The starting design was a 63-residue minibinder, mostly helical, and the model could not place it with any confidence on its target, a YciI family protein from Reichenbachiella sp.

Target sequence: MKTVYTISLVLVWFILSPIDLQAQGVASQPYRQYCFVELMPNDSIAFGEEEARSIQVRHMVNIRRMVEEKKLLLAGPFMDGGGLFILNTSQLDEARLWVDSDPAVMAGRFKYKIKLWITEKGLLSLESN

Starting binder: MSKEERFARFAKEKFPGSSEEALEAFRLYSSGKIDEEEFLYRLSKYVEDPSSLDPVEVARFLR

In silico complex, binder last:
């Protein structure tokens, strides 16, 4: 039911497609660039139960710190293991430094890949519950 | 509903069988008697898989 109203707004949006905006010089409107990080479990390392618990807790504390420092915009697990970060930087070297300092990465619990991710300004919402 | 009441409800769903222990840990954390790392560590003992303790789920109770 509520989805119907959202679809109507999307239809109005298509009249001013991204191509049309670029043709009108609105192409200079800033896009936002972020580093997308995929965290992947490292199955070649096994941890004892207590060590695994400690690593997870320190990982969670680090995530909180990065959110408070405005370095981490989105985080969440995949349903089948691992997870993602969206980092508040467009610089791959800076993103690597931030991710390398994560206790779970340092312990070898996660490997990671980083990609530059580009989105239209205003589409990423930072709502609090 | 207070943050404590919301946590108590969350704890019944997330930590079945340990919800009273989890709530006590929250009270100690909220009163400053234990820090965030100790609080999270205690919660981690109430789940079978530590990775199921999701930072996103818990974040609303850490402020």
């Amino acid at each position: 039911m509520k989805t119907v109203y959202t679809i109507s707004l999307v239809l109005v949006w298509f009249i001013l497609s991204p191509i049309d905006l670029q043709a009108q010089g609105v192409a200079s409107q800033p896009y936002r660039q972020y580093c997308f990080v995929e965290l992947m479990p490292n199955d070649s390392i096994a941890f004892g139960e207590e060590e695994a618990r400690s690593i997870q807790v320190r990982h969670m504390v680090n995530i909180r710190r990065m959110v408070e420092e405005k370095k981490l915009l989105l985080a969440g697990p995949f349903m089948d293991g691992g997870g993602l970060f969206i980092l508040n930087t467009s610089q791959l070297d800076e993103a690597r430094l931030w991710v390398d300092s994560d206790p779970a990465v340092m312990a070898g619990r996660f490997k990671y890949k980083i990609k530059l991710w580009i989105t239209e300004k205003g589409l990423l919402s930072l709502e609090s519950n | 509903m207070s943050k404590e009441e919301r946590f108590a409800r969350f704890a019944k769903e997330k930590f079945p069988g340990s919800s009273e222990e989890a709530l006590e840990a929250f009270r100690l954390y909220s009163s400053g008697k234990i820090d965030e790392e100790e609080f999270l560590y205690r919660l981690s003992k109430y789940v079978e898989d530590p990775s199921s303790l999701d930072p996103v789920e818990v974040a609303r109770f850490l402020r």

Nothing was measured in a lab, so every structure is a prediction and each effect was judged from how a prediction model rated the interface. Each round mutated the template, meaning the best design up to that point, and was compared with it. Mutations are always in the binder.

Round 1 was P50A, in the loop after the binder's third helix. With the template unplaced, P50 had no contacts to describe. The variant was expected to be a weaker binder and was dropped. It had no reliable pose either, so contacts cannot explain the difference, though losing the proline may have loosened the loop.

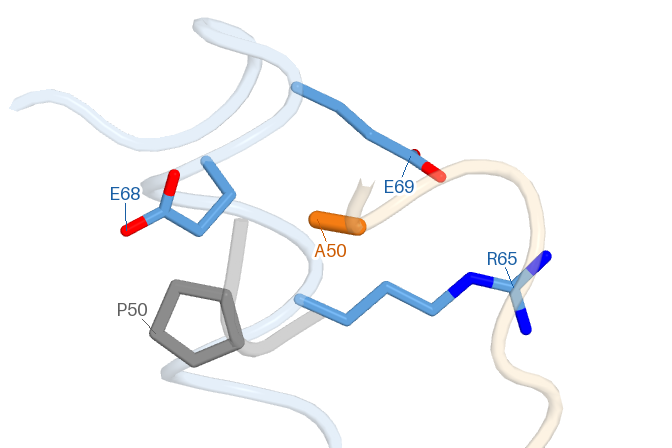
P50A near the target's R65, E68 and E69, with the old binder laid onto the new pose; in the close-ups the old side chain is gray, the new one orange and target residues blue. Each close-up shows one of several predicted models, with close polar atoms joined by dashes; only those that persist from model to model count as bonds in the text.

Round 2 combined K45Y in helix 3 with D54W in the following loop, neither site having a known partner. Predicted binding was essentially unchanged, and the template stayed. Adding aromatic surface at these sites still left the binder without a settled position.

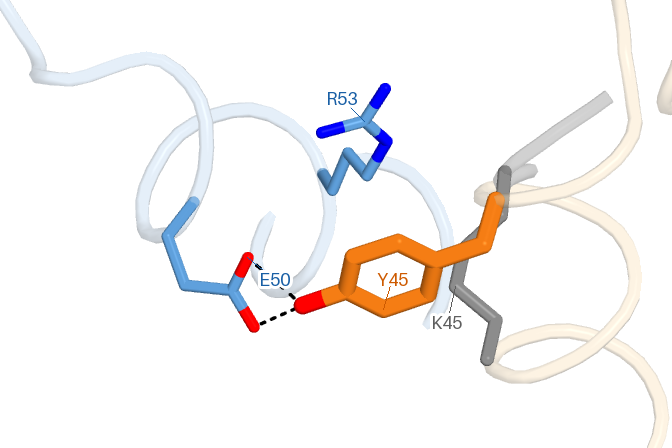
K45Y, shown with the target's E50 and R53.

Round 3 put P55Y and A59F into helix 4, again at sites with no assignable contacts. This design was expected to be a stronger binder and became the template. It now had a defined pose, with Y55 lying against the target's I63 and A75, and F59 against its R64. Rings can cover both aliphatic side chains and the stem of an arginine, so the pair plausibly supplied a nonpolar foothold. Their separate shares are unknown.

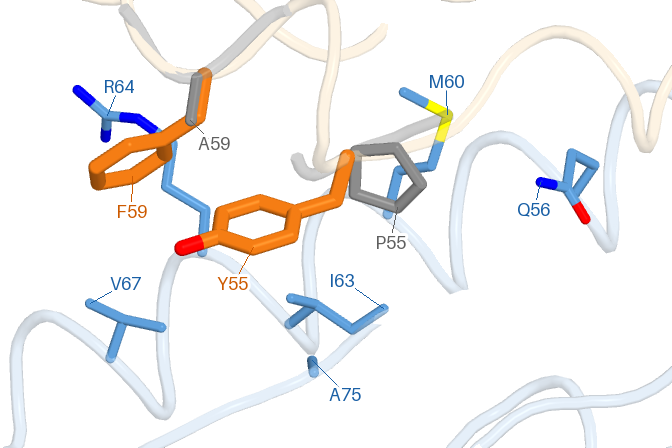
P55Y and A59F, with the target's Q56, M60, I63, R64, V67 and A75.

Round 4 tried E37F in helix 3, where the glutamate only grazed the target's V57, R58 and V61. A far weaker binder was predicted, and the mutation was discarded. The model could no longer place the binder. Nearby valines might seem to invite a phenylalanine, but the ring may have been too bulky, or the negative charge may have been useful near the target's R58.

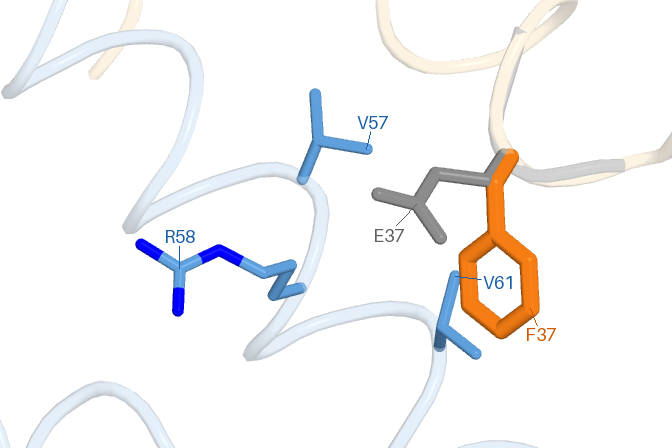
E37F by the target's V57, R58 and V61, with the variant laid onto the earlier design's pose.

Round 5 was K45D. The lysine, in helix 3, had been resting against the target's R53. The variant was expected to bind more strongly, so D45 was carried forward. The aspartate formed a salt bridge with that arginine, and the likely benefit was turning a close approach of like charges into an attraction. Tyrosine had been tried here only before there was a pose, so it offered no fair comparison.

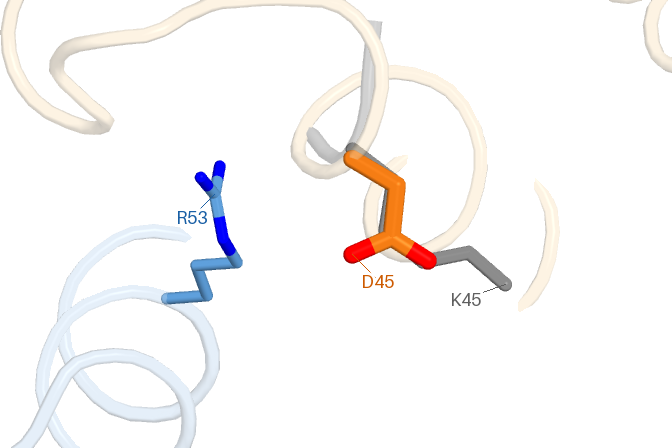
K45D beside the target's R53.

Round 6 made S51W in the loop between helices 3 and 4, where the serine just brushed the target's Q56 and R109. The result was expected to be a much stronger binder and took over as the template. W51 nestled against the target's F47, A52, I55, Q56 and R109. That patch offers aromatic and aliphatic surface with long polar side chains alongside, a good match for a broad indole ring. Tryptophan probably filled space that serine was too small to reach.

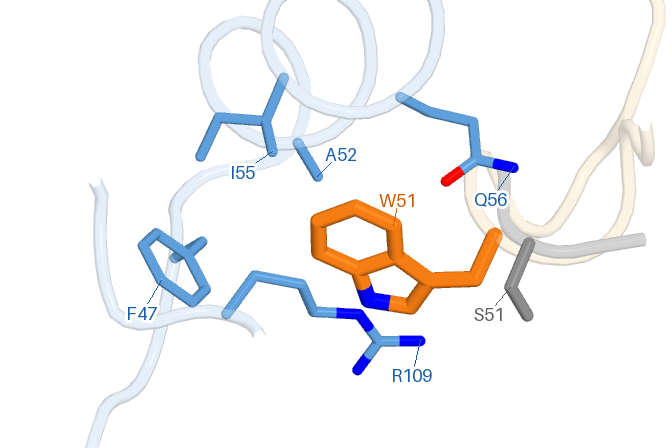
S51W among the target's F47, A52, I55, Q56 and R109.

Round 7 tested D54F in the same loop. The aspartate lightly touched the target's Q56, M60 and P77. Predicted binding fell sharply, and D54 stayed. F54 found no consistent partner, and the pose shifted. The binder's L40 left the target's V57 and M60, E37 moved from the target's V61 to R58, and Y55 picked up the target's Q56 and V57. An aspartate just before a helix often caps it, so the ring may have disturbed the local structure that supported this pose.

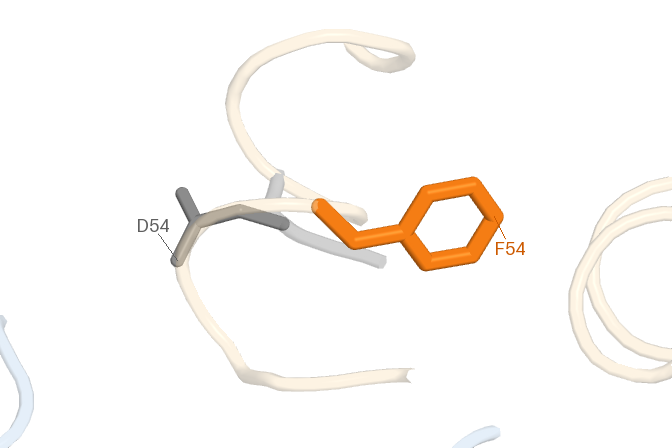
D54F, with the old binder laid onto the new pose and no target residue close enough to draw.

Round 8 paired W51D with Y55P. W51 occupied the patch just described, while Y55 by now lay across the target's M60, I63, A75, G76 and P77 and hydrogen bonded to the G76 backbone. The double mutant was expected to be a far weaker binder and was rejected. D51 made a salt bridge with the target's R109 but gave up the tryptophan's packing, and P55 only skimmed the target's M60 and I63. The new charge pair apparently could not make up for losing both rings.

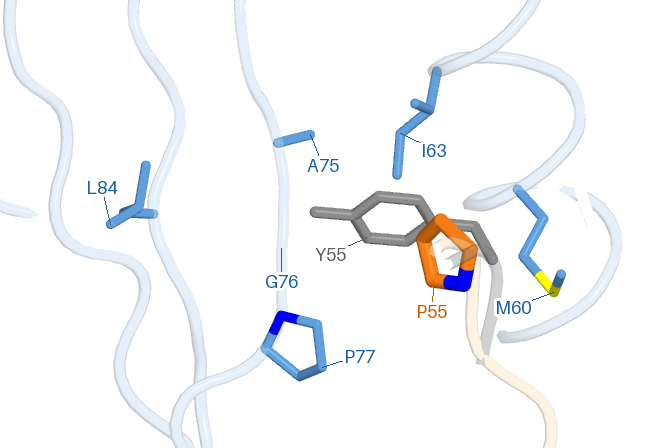
Y55P, with the target's M60, I63, A75, G76, P77 and L84.

Round 9 brought F59Q in helix 4 and L62Y in the tail after it. F59 had leaned on the target's M60, I63 and R64, and L62 on the same R64. This time the prediction was for a stronger binder, and both mutations entered the template. Q59 made no lasting contact, while Y62 lay against the target's R64. The binder's Y55 also reached that arginine, giving up the target's M60 and A75 and the hydrogen bond to G76. Tyrosines stack well with arginine, which may have helped, but the contacts do not clearly explain the gain or assign it to either mutation.

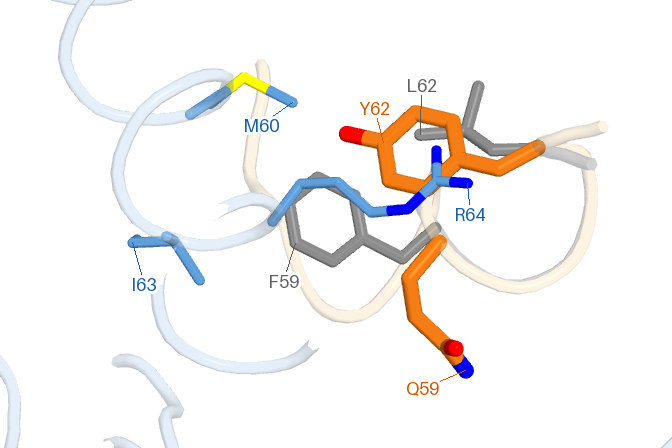
F59Q and L62Y, with the target's M60, I63 and R64.

Round 10 combined W51D with Y62L, replacing the tryptophan on the target's F47 patch and the tyrosine on its R64. Much weaker binding was expected, so the template was kept. D51 again paired with the target's R109, L62 still touched R64, and the binder's D54 gained contact with the target's P77. The lost tryptophan packing was the likelier cause, given round 6, although W51D was never tested alone.

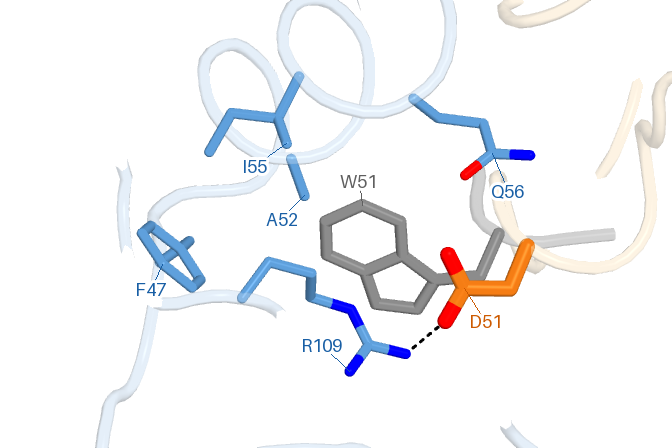
W51D, shown with the target's F47, A52, I55, Q56 and R109.

Round 11 made L40M and S44A in helix 3. L40 sat on the target's V57 and M60, and S44 lay against its R53, with a backbone hydrogen bond between them. The variant was expected to be a much weaker binder and went no further. Both new residues kept those contacts, and the binder's Y41 even added packing and a hydrogen bond with the target's S54. The contacts leave this drop unexplained. A more flexible side chain at 40 or the missing hydroxyl at 44 are only guesses.

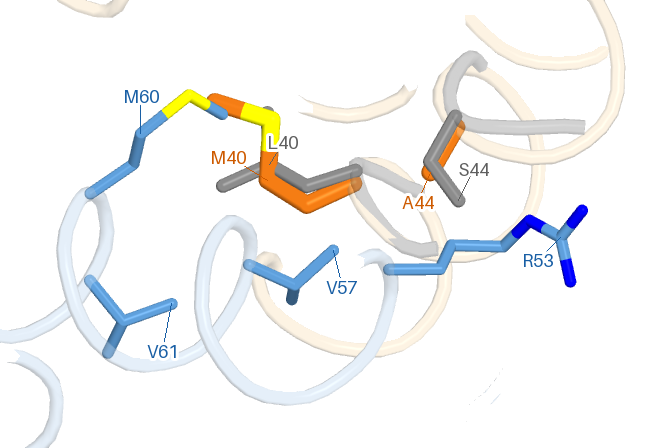
L40M and S44A, with the target's R53, V57, M60 and V61.

Round 12 joined A22L in helix 2 with Y55F. A22 had no regular contact with the target, whereas Y55 rested on the target's I63 and R64. The model pointed to a far weaker binder, and neither mutation was kept. L22 stayed off the interface, but F55 moved to the target's Q56, V57 and M60. The binder's P50 gained a backbone hydrogen bond with the target's Q56, and L53 reached the target's P77 and M79. Meanwhile D45 lost its salt bridge, E36 left the target's R64 and E37 left its V61. The tyrosine hydroxyl may have helped position the ring, or the larger residue at 22 may have altered the binder's own packing.

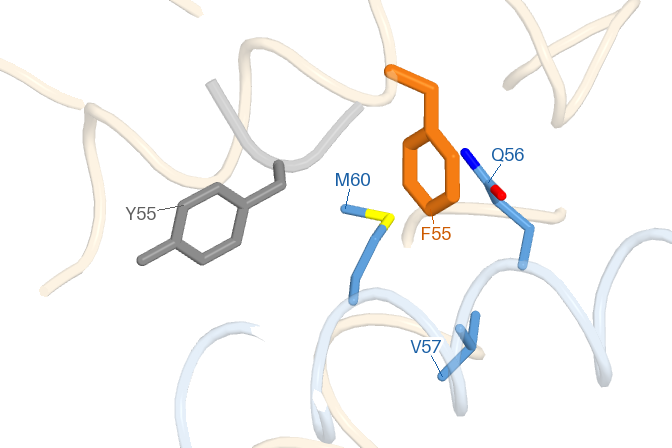
Y55F by the target's Q56, V57 and M60, with the old binder laid onto the new pose.

Round 13 was E37S, at a glutamate that now lay against the target's V61. This was expected to be a far weaker binder, and E37 remained. As with phenylalanine, no dependable pose survived. Since a small polar residue and a large nonpolar one fared alike, bulk alone was a poor explanation. The glutamate's charge, its reach or its support for the helix probably mattered more than its modest contact suggested.

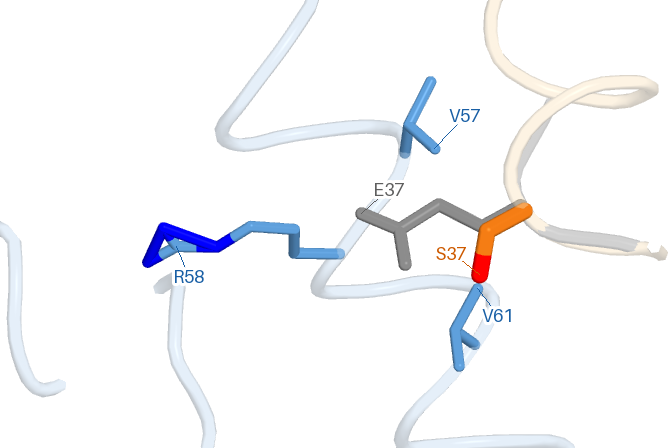
E37S near the target's V57, R58 and V61, with the variant laid onto the earlier design's pose.

Round 14 tried R60L in helix 4, where the binder's arginine had no persistent target contact. The expected binding was much weaker, and the mutation was set aside. L60 had no such contact either. However, the binder's R63 lost its backbone hydrogen bond with the target's R64, and the two positive side chains came close together. The binder's D54 also touched the target's P77. The effect looked indirect, as if R60 helped hold the binder's tail in place.

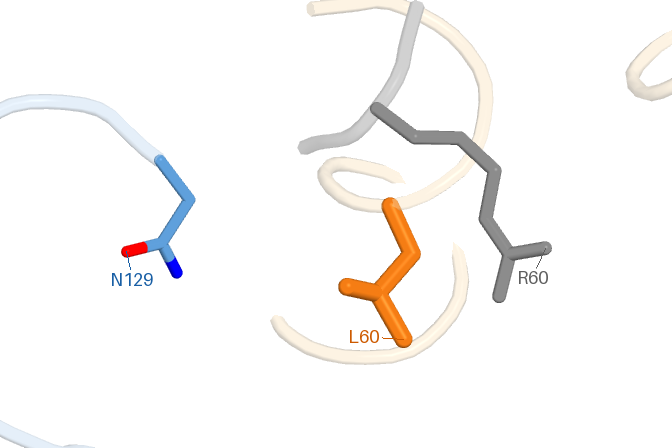
R60L, drawn with the target's N129.

Round 15 combined Y41F with R60S. Y41, in helix 3, lay on the target's V57, and R60 again had no regular partner across the interface. Here too a far weaker binder was expected, leaving the template unchanged. F41 kept the valine contact and S60 made no steady one, but the backbone hydrogen bond between the binder's R63 and the target's R64 disappeared again. That repeat fitted a supporting role for R60, though losing the tyrosine hydroxyl may also have contributed.

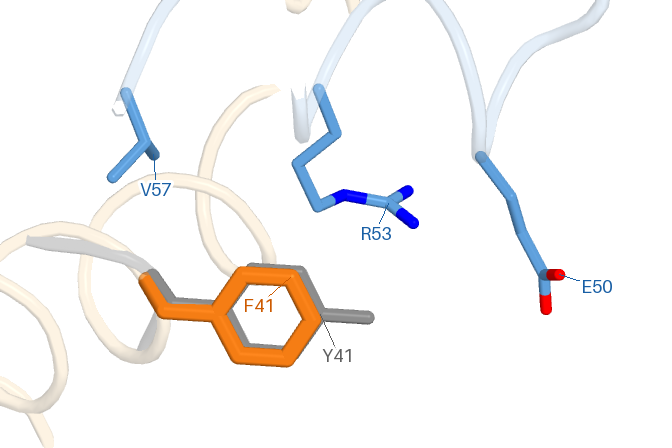
Y41F, with the target's E50, R53 and V57.

Round 16 introduced L40F and S44H, at the leucine on the target's V57 and M60 and the serine on its R53. The pair was expected to make a much weaker binder and was not adopted. F40 extended to the target's V61 and R64, and H44 kept the backbone hydrogen bond while spreading onto the target's Q56, V57 and M60. The binder's Y41 gained the target's S54, and D54 its P77. But the binder's L53 and V58 both came off the target's M60, and R63 lost its backbone hydrogen bond. The larger side chains probably crowded out neighbours that already fitted.

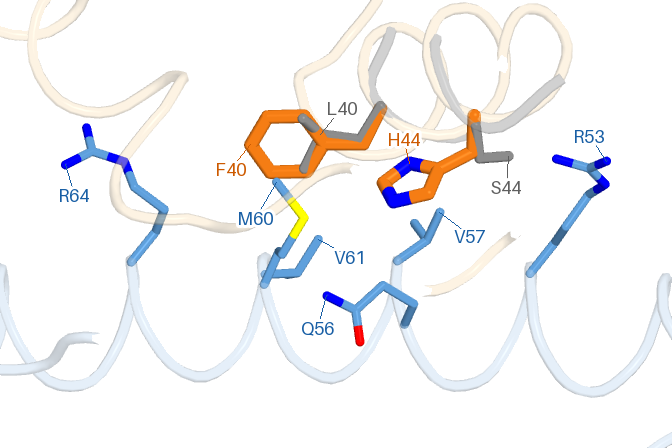
L40F and S44H, with the target's R53, Q56, V57, M60, V61 and R64.

The best design overall was therefore the one from round 9, differing from the start by K45D, S51W, P55Y, A59Q and L62Y. It had a confidently modelled interface and was expected to be a far stronger binder than the starting design.

Final binder: MSKEERFARFAKEKFPGSSEEALEAFRLYSSGKIDEEEFLYRLSDYVEDPWSLDYVEVQRFYR

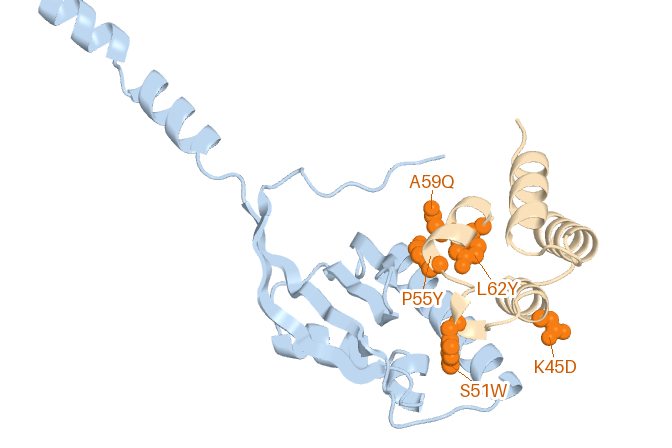
The whole final complex, with the target pale blue, the binder pale orange and the side chains that differ from the start as orange spheres.

For this target, the predictions favored covering the nonpolar face of a helix while satisfying the arginines at either end of it. At one end, that meant a tryptophan at binder position 51 for the target's F47, A52, I55, Q56 and R109, and an acid at 45 for its R53, which also made backbone hydrogen bonds with the binder's S44 and V47. In the middle, the binder's L40, Y41, L53 and V58 covered the target's V57 and M60, with a glutamate at 37 against the target's V61 and V56 reaching its P77. At the other end, the target's R64 was met by tyrosines at 55 and 62, a salt bridge from E36 and a backbone hydrogen bond with R63. Y55 also covered the target's I63, and position 59 could be polar.

The predictions disfavored a positive charge facing the target's R53, trading ring packing for a salt bridge, an aromatic at 54 in this pose, and the paired substitutions at 40 and 44, whether conservative or bulky. They also favored leaving the binder's E37, D54 and R60 alone, even though these touched the target lightly or not at all.